Client: What surface of the target does this antibody cover?

Consultant: It covers several strands, their neighboring loops and the start of a helix, where hydrophobic side chains lie among charged ones. The target is the FAD-binding FR-type domain of the dihydroorotate dehydrogenase B electron transfer subunit homolog from Thermotoga maritima.

Client: Here is the target sequence: GGTALNEIVKKVKIAEDVFDFWIHSPSVSKEARPGQFVVIRLHEKGERIPLTVADTKPEEGLFRMVVKVVGKTTHELSLKKEGDTILDVVGPLGNPSEI

And the starting Fv: VH: EVQLVESGGGLVQPGGSLRLSCAASGFTFDDSYMNWVRQAPGKGLEWVGEIKTIYGDYTTHYAESVKGRFTISRDDSKNSLYLQMNSLKTEDTAVYYCAREDAGAFGAAGFFFFDDPWGQGTTVTVSS VL: DIVMTQTPLSLSVTPGQPASISCKSSQSLLLRPGFNLLNWVLQKPGQSPQRLIYEVSNRFSGVPDRFSGSGSGTDFTLKISRVEAEDVGVYYCMQSLKPPTFGQGTKLEIK

Folding the sequences together gives this model.
Amino acid sequence: GGTALNEIVKKVKIAEDVFDFWIHSPSVSKEARPGQFVVIRLHEKGERIPLTVADTKPEEGLFRMVVKVVGKTTHELSLKKEGDTILDVVGPLGNPSEI
Amino acid sequence: EVQLVESGGGLVQPGGSLRLSCAASGFTFDDSYMNWVRQAPGKGLEWVGEIKTIYGDYTTHYAESVKGRFTISRDDSKNSLYLQMNSLKTEDTAVYYCAREDAGAFGAAGFFFFDDPWGQGTTVTVSS
Amino acid sequence: DIVMTQTPLSLSVTPGQPASISCKSSQSLLLRPGFNLLNWVLQKPGQSPQRLIYEVSNRFSGVPDRFSGSGSGTDFTLKISRVEAEDVGVYYCMQSLKPPTFGQGTKLEIK
């Protein structure tokens, strides 16, 4: 047994409506630089939203994203638990340190 | 194009009331937490309060300086944000801006609280 | 609340010269390694505030590269390498970890 692709490995609430996620994605973790983003989709009919790659641990195949809950998809994401998976994680995208 | 337009400012005596409005367009208003920020003459910016979306049960939060006197509300069907100000004091004199919270998109999640643009502001003067 | 303290409060600069603004917070803005919730906002004369820099050092799109931010924990700095006339305005640091709070502002003027 190993960690599933796009699995939420760690989830910590770090402030009101703000969650720190570590996601298992070996390809993103190796390729991404801070400031780049991923596009996620939580389920088949879900919208695609971009989220910044806040940090990586390439040796563990993990990347970090910090999410503030403000709308439907970020709310749904905040309800997921450690061990759950995200349907799609696409990236890295964008230039480092740009929005 | 995103636009936020504040209105309803004016001159009011201490102890009076005033209601501000913020009309929003060019974004999905009902997916955005909204905020009021004020700026007293010659002073810096001060956060006044926040209202969440239906996904946060429309919960409101206020700066201590206005708690109990100010009420934030929103009407998602009209893309409008409101600030009801009661028991006004001279120190409430300021330009009041509305601003949307960053939705966490494109790297700004949790890093920068307010998204651009802000409104142009509406002036409230509380004076005898 | 987290108190944000800026120095100087006023700065008069000859065009082409550098400028530096200090921002100190009453408690650490470092939530996790590499994650400081310190931002910079600019308010040009007669305008609403606009975003400048997020998470210490990251410029928003359209912000010239003469603007740079640095720092960690409680001590942060905004630098302008070569001030231009369009840079006049009031610069605020802002923390976004808790209900947001702003520094007092630093007014930048051209000498």
């Amino acid at each position: 047994g190993g960690t599933a692709l796009n699995e939420i490995v760690k989830k910590v609430k770090i402030a009101e409506d703000v969650f720190d996620f570590w996601i298992h994605s070996p390809s993103v973790s190796k390729e991404a630089r801070p400031g780049q983003f991923v596009v996620i989709r939580l389920h088949e009919k879900g919208e695609r939203i971009p989220l910044t790659v806040a940090d990586t641990k390439p040796e563990e195949g993990l990347f970090r994203m910090v999410v503030k809950v403000v709308g439907k998809t970020t709310h749904e994401l905040s309800l997921k638990k450690e061990g759950d998976t995200i349907l799609d994680v696409v990236g890295p995208l964008g230039n480092p340190s740009e929005i | 194009e995103v636009q936020l337009v504040e209105s309803g400012g004016g001159l009011v005596q201490p102890g009076g009331s005033l209601r501000l409005s913020c009309a929003a367009s060019g974004f999905t208003f009902d997916d955005s937490y909204m905020n009021w920020v004020r700026q007293a003459p010659g002073k810096g910016l001060e956060w006044v309060g926040e209202i969440k979306t239906i996904y946060g049960d429309y919960t409101t939060h206020y700066a201590e300086s206005v708690k109990g006197r100010f009420t934030i509300s929103r009407d998602d069907s009209k893309n409008s944000l409101y600030l009801q100000m009661n028991s006004l004091k001279t120190e409430d004199t300021a330009v009041y801006y509305c601003a949307r919270e960053d939705a966490g998109a494109f790297g700004a999640a949790g890093f920068f609280f307010f998204d651009d643009p802000w409104g142009q502001g509406t002036t409230v003067t509380v004076s005898s | 609340d987290i108190v944000m303290t800026q120095t100087p409060l006023s700065l008069s600069v000859t065009p082409g010269q550098p400028a530096s603004i200090s921002c100190k917070s009453s408690q650490s803005l470092l939530l996790r390694p590499g994650f400081n919730l310190l931002n910079w906002v600019l308010q040009k004369p007669g305008q609403s505030p606009q975003r400048l820099i997020y998470e210490v050092s990251n410029r928003f799109s359209g912000v010239p590269d003469r603007f740079s931010g640095s720092g960690s924990g409680t001590d942060f700095t905004l630098k302008i390498s070569r001030v231009e006339a369009e840079d006049v305005g009031v610069y605020y640091c802002m923390q976004s970890l808790k209900p947001p709070t702003f520094g007092q502002g630093t007014k930048l003027e051209i000498k």

Consultant: HC and LC mark the antibody's heavy and light chains, each numbered sequentially; unmarked residues are the target's. Every structure and every effect on binding here comes from computation, not measurement.

Client: What happens with leucine in place of both HC Phe106 and LC Pro99?

Consultant: Predicted affinity is about the same, so the start remains the running best. The antibody shifts, and HC 106 trades contact with Phe37 and Ile99 for a backbone hydrogen bond to Thr52. LC 99 makes no lasting contact either way.

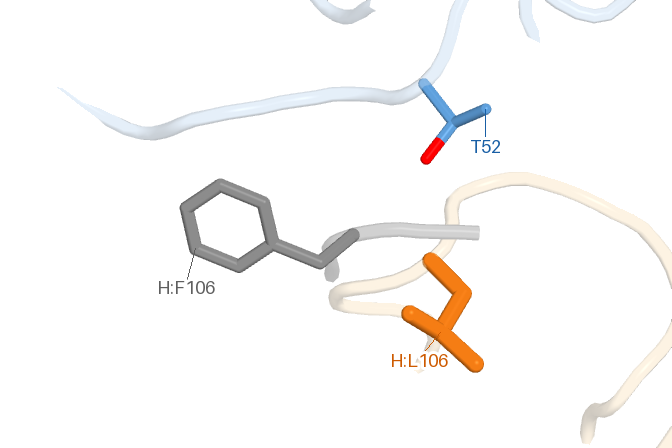
Leucine in place of HC Phe106 near Thr52, with old side chains gray, new ones orange and target residues blue. The close-ups each come from a single predicted structure, whose polar contacts are dashed; the discussion ignores those that don't recur across predictions.

Client: And histidine in place of LC Phe35, valine in place of LC Tyr54 and isoleucine in place of LC Phe60?

Consultant: Predicted affinity holds level, and none is kept. LC 35 leaves Val66 and only grazes Arg64, while the other two positions stay unengaged. New HC contacts with Lys68 and Thr52 may compensate.

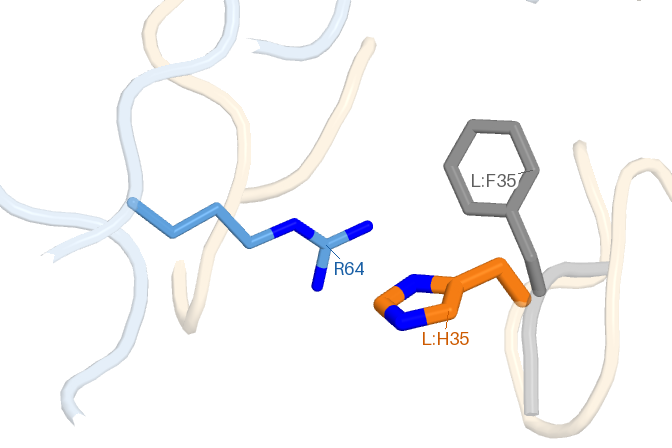
Histidine in place of LC Phe35, with Arg64.

Client: What about tyrosine in place of HC Ala108, asparagine in place of LC Arg32 and tyrosine in place of LC Phe35?

Consultant: Predicted affinity hardly moves, so the start stands. LC 32 loses its Asp20 salt bridge but also its unfavorable closeness to positive Lys10 and Arg64, effects that may cancel. LC Tyr35 touches Arg64 as well as Val66, and the HC Tyr108 backbone hydrogen-bonds to Thr52.

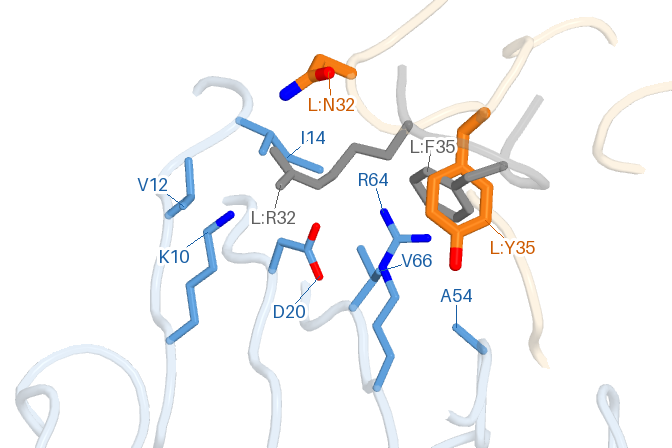
Asparagine in place of LC Arg32 and tyrosine in place of LC Phe35, with Asp20, Arg64 and Val66.

Client: And isoleucine in place of HC Tyr33, with leucine in place of HC Gly56?

Consultant: Predicted affinity rises, making this the running best. HC Ile33 still rests against Val70 but loses tyrosine's hydrogen bond to the Val69 backbone. HC Leu56 reaches Asp17 and Val69, where glycine made no steady contact. The added hydrophobic burial plausibly outweighs the lost hydrogen bond and a lost salt bridge from HC Lys52 to Glu16, though neither substitution is tested alone.

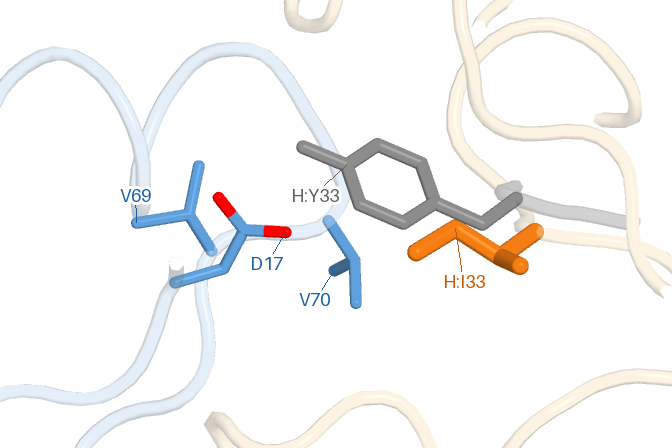
Isoleucine in place of HC Tyr33, with Asp17, Val69 and Val70.

Client: How about methionine in place of HC Ile33, isoleucine in place of HC Glu101 and leucine in place of HC Phe106?

Consultant: Predicted affinity is similar, and the running best stays. HC Met33 still touches Val70, HC 101 loses its Lys68 salt bridge, and HC 106 moves from Phe37 and Pro50 to Val70 and Thr74. New backbone hydrogen bonds from HC Ala108 to Thr52 may offset the losses.

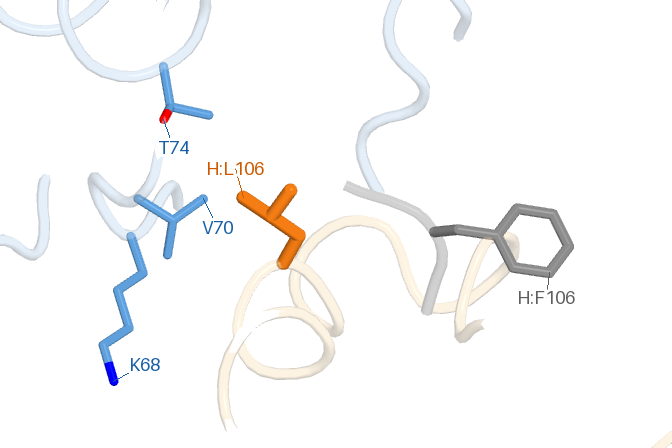
Leucine in place of HC Phe106, with Lys68, Val70 and Thr74.

Client: And alanine in place of HC Phe106, with valine in place of HC Ala108?

Consultant: There is no real change in predicted affinity, so neither carries forward. HC Ala106 keeps Phe37 but loses Pro50, and HC 108 still only brushes Thr52. The aromatic ring appears dispensable.

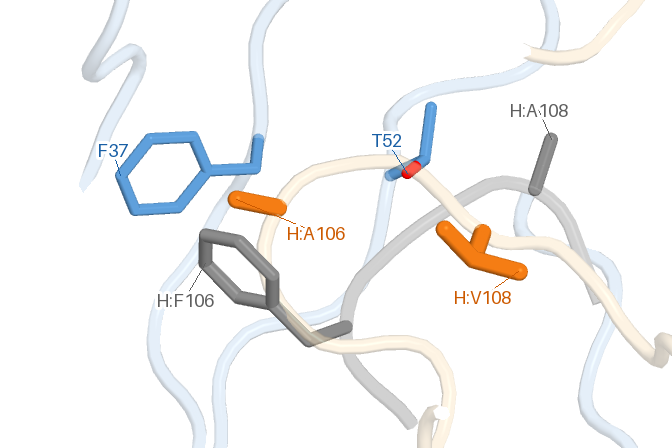
Alanine in place of HC Phe106 and valine in place of HC Ala108, with Phe37 and Thr52.

Client: What of glutamate in place of HC Asp31, leucine in place of HC Ala109 and phenylalanine in place of LC Leu31?

Consultant: Predicted affinity stays level, and none is kept. HC 31 remains a negative charge near Glu47 and loses its hydrogen bond to the Lys72 backbone. LC 31 still meets Ile14 and HC 109 stays unengaged, so the larger side chains find no new partners.

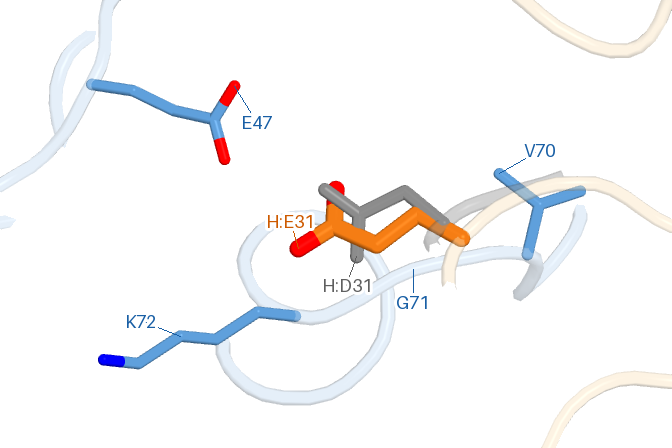
Glutamate in place of HC Asp31, with Glu47, Gly71 and Lys72.

Client: And asparagine in place of HC Asp102, leucine in place of HC Phe106 and tyrosine in place of LC Arg32?

Consultant: Predicted affinity is higher, and all three join the running best. LC Tyr32 gives up Ile14 and the Asp20 salt bridge to lie against Ala54, Arg64 and Val66. A neutral ring can cover this patch without arginine's charge repulsion, which may explain the gain. However, the antibody also shifts, HC 102 loses its faint contacts, and HC 106 exchanges Phe37 and Pro50 for a backbone hydrogen bond to Thr52.

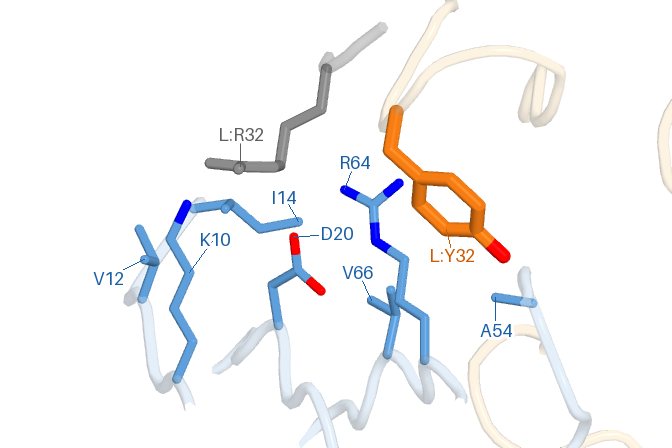
Tyrosine in place of LC Arg32, with Asp20, Ala54, Arg64 and Val66.

Client: What about glutamate in place of LC Pro33 and leucine in place of LC Pro99?

Consultant: Predicted affinity is essentially unchanged, so both are dropped. LC Pro33 only skims Arg64, and glutamate forms no steady salt bridge there. LC 99 remains out of contact.

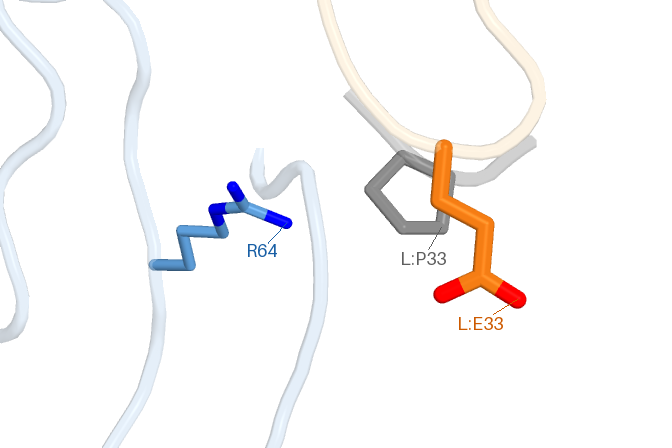
Glutamate in place of LC Pro33, with Arg64.

Client: And valine in place of LC Leu30, with leucine in place of LC Pro99?

Consultant: Predicted affinity rises slightly, and this becomes the running best. Neither position steadily touches the target before or after, so any effect is probably indirect: HC Phe111 gains contact with Val66, and LC Leu31 with Val18.

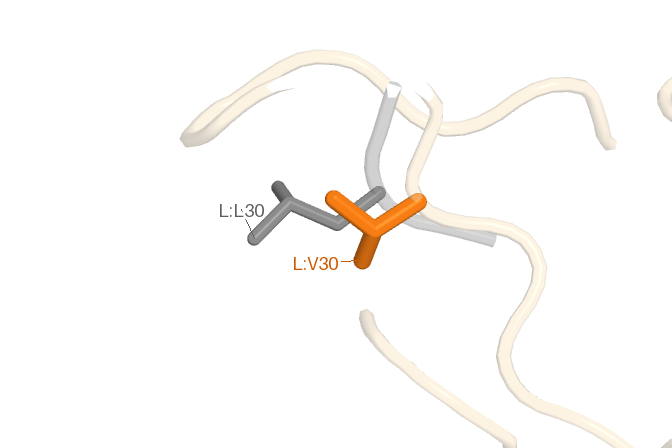
Valine in place of LC Leu30, with no target residue close enough to show.

Client: How about histidine in place of HC Asp31, valine in place of HC Phe111 and aspartate in place of LC Tyr32?

Consultant: Predicted affinity falls sharply, and the running best stands. LC Asp32 forms a salt bridge with Arg64 but sits near negative Asp20 and abandons Ala54 and Val66. HC Val111 keeps Lys68 while losing Val18 and Val66, and HC His31 loses the Lys72 hydrogen bond. Reduced hydrophobic coverage is a likely contributor.

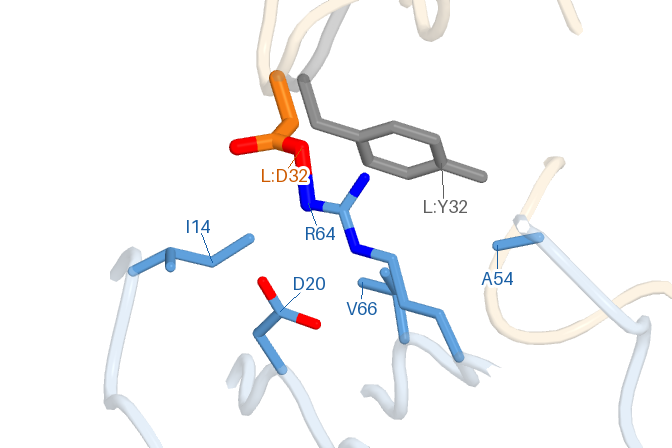
Aspartate in place of LC Tyr32, with Asp20, Ala54, Arg64 and Val66.

Client: And phenylalanine in place of HC Glu101, with threonine in place of HC Ala108?

Consultant: Predicted affinity is about equal, so neither is kept. HC Phe101 replaces the Lys68 salt bridge with contact against Lys68 and Val70, and HC Thr108 turns a faint touch on Thr52 into a hydrogen bond. Gains and losses seem to balance.

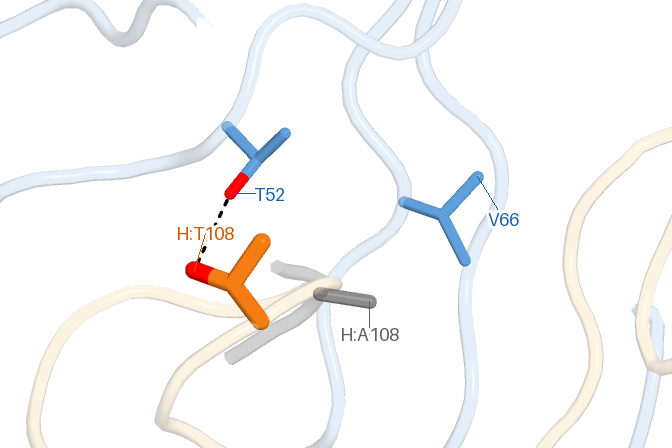
Threonine in place of HC Ala108, with Thr52 and Val66.

Client: What about arginine in place of HC Lys52 and phenylalanine in place of HC Thr53?

Consultant: Predicted affinity is much lower, and both are discarded. HC Arg52 preserves the salt bridges to Glu16 and Asp17. HC Phe53 spreads over Val69, Val70 and Gly71 but lacks the hydroxyl that hydrogen-bonds to the Val70 backbone. The antibody shifts, perhaps to fit the ring, and HC Asp31 loses Gly71 and Lys72.

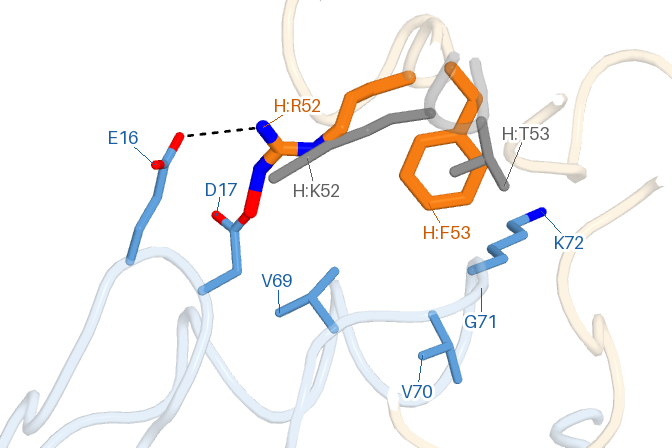
Arginine in place of HC Lys52 and phenylalanine in place of HC Thr53, with Glu16, Asp17 and Val70.

Client: And serine in place of HC Thr53, tryptophan in place of HC Tyr55 and alanine in place of HC Gly107?

Consultant: Predicted affinity falls, so none carries forward. HC Ser53 keeps the hydrogen bond but, lacking threonine's methyl, no longer nestles against Val70. HC Trp55 meets the same residues as tyrosine, and HC 107 goes from grazing Thr52 to contacting Leu51. HC Phe111 loses Val66 and Lys68, and HC Lys52 loses Glu16, so the cause may be distributed.

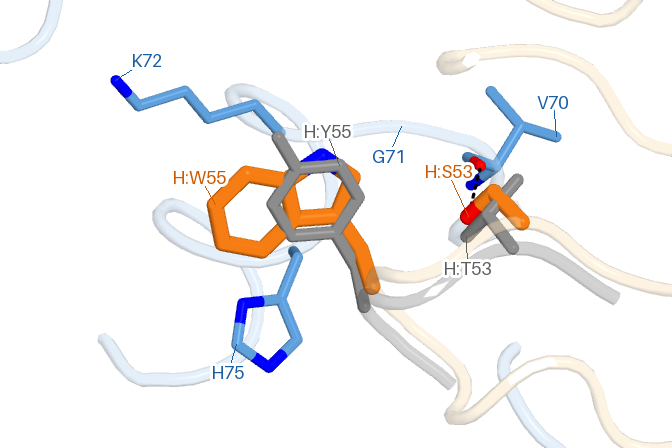
Serine in place of HC Thr53 and tryptophan in place of HC Tyr55, with Val70, Lys72 and His75.

Client: What of tryptophan in place of HC Thr53 and alanine in place of HC Leu106?

Consultant: Predicted affinity falls steeply, leaving the running best intact. HC Trp53 covers Val69 through Gly71 but forfeits the Val70 hydrogen bond. HC Ala106 gains Ile99 and a backbone hydrogen bond to Thr52. Since an earlier design tolerates alanine there, tryptophan is the likelier cause.

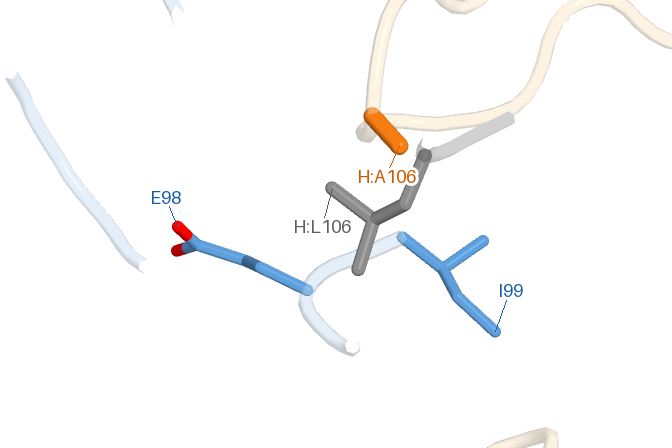
Alanine in place of HC Leu106, with Glu98 and Ile99.

Client: Which design is best overall?

Consultant: The one carrying HC Ile33, Leu56, Asn102 and Leu106 on its heavy chain, and LC Val30, Tyr32 and Leu99 on its light chain. Its predicted affinity is far higher than the start's, with moderate confidence in the modelled interface. Its sequence is: VH: EVQLVESGGGLVQPGGSLRLSCAASGFTFDDSIMNWVRQAPGKGLEWVGEIKTIYLDYTTHYAESVKGRFTISRDDSKNSLYLQMNSLKTEDTAVYYCARENAGALGAAGFFFFDDPWGQGTTVTVSS VL: DIVMTQTPLSLSVTPGQPASISCKSSQSLVLYPGFNLLNWVLQKPGQSPQRLIYEVSNRFSGVPDRFSGSGSGTDFTLKISRVEAEDVGVYYCMQSLKLPTFGQGTKLEIK

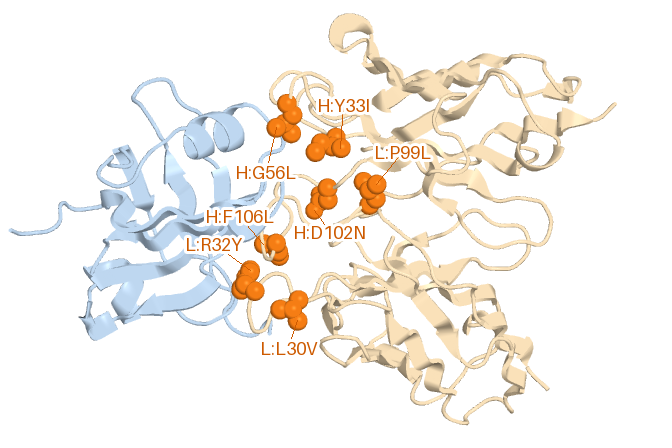
The final complex, with the target pale blue, the antibody pale orange and substituted side chains as orange spheres.

Client: So what does this target want from a binder?

Consultant: The predictions favor hydrophobic coverage of two patches, though grouped substitutions make individual roles inferences. Around Val69 and Val70, they favor aliphatic side chains at HC 33 and HC 56, and threonine at HC 53 for both its hydroxyl and its methyl. Across Val18, Ala54 and Val66, they favor aromatic rings at LC 32 and HC 111, with LC Leu31 reaching Ile14.

Around these patches, HC Tyr55 lies against Lys72 and His75, HC Asp31 hydrogen-bonds to the Lys72 backbone, and positive HC Lys52 pairs with Glu16 and Asp17. HC 101, HC 106 and HC 108 appear tolerant of change. The predictions argue against bulky rings at HC 53, and against trading the aromatics at LC 32 and HC 111 for charged or smaller side chains.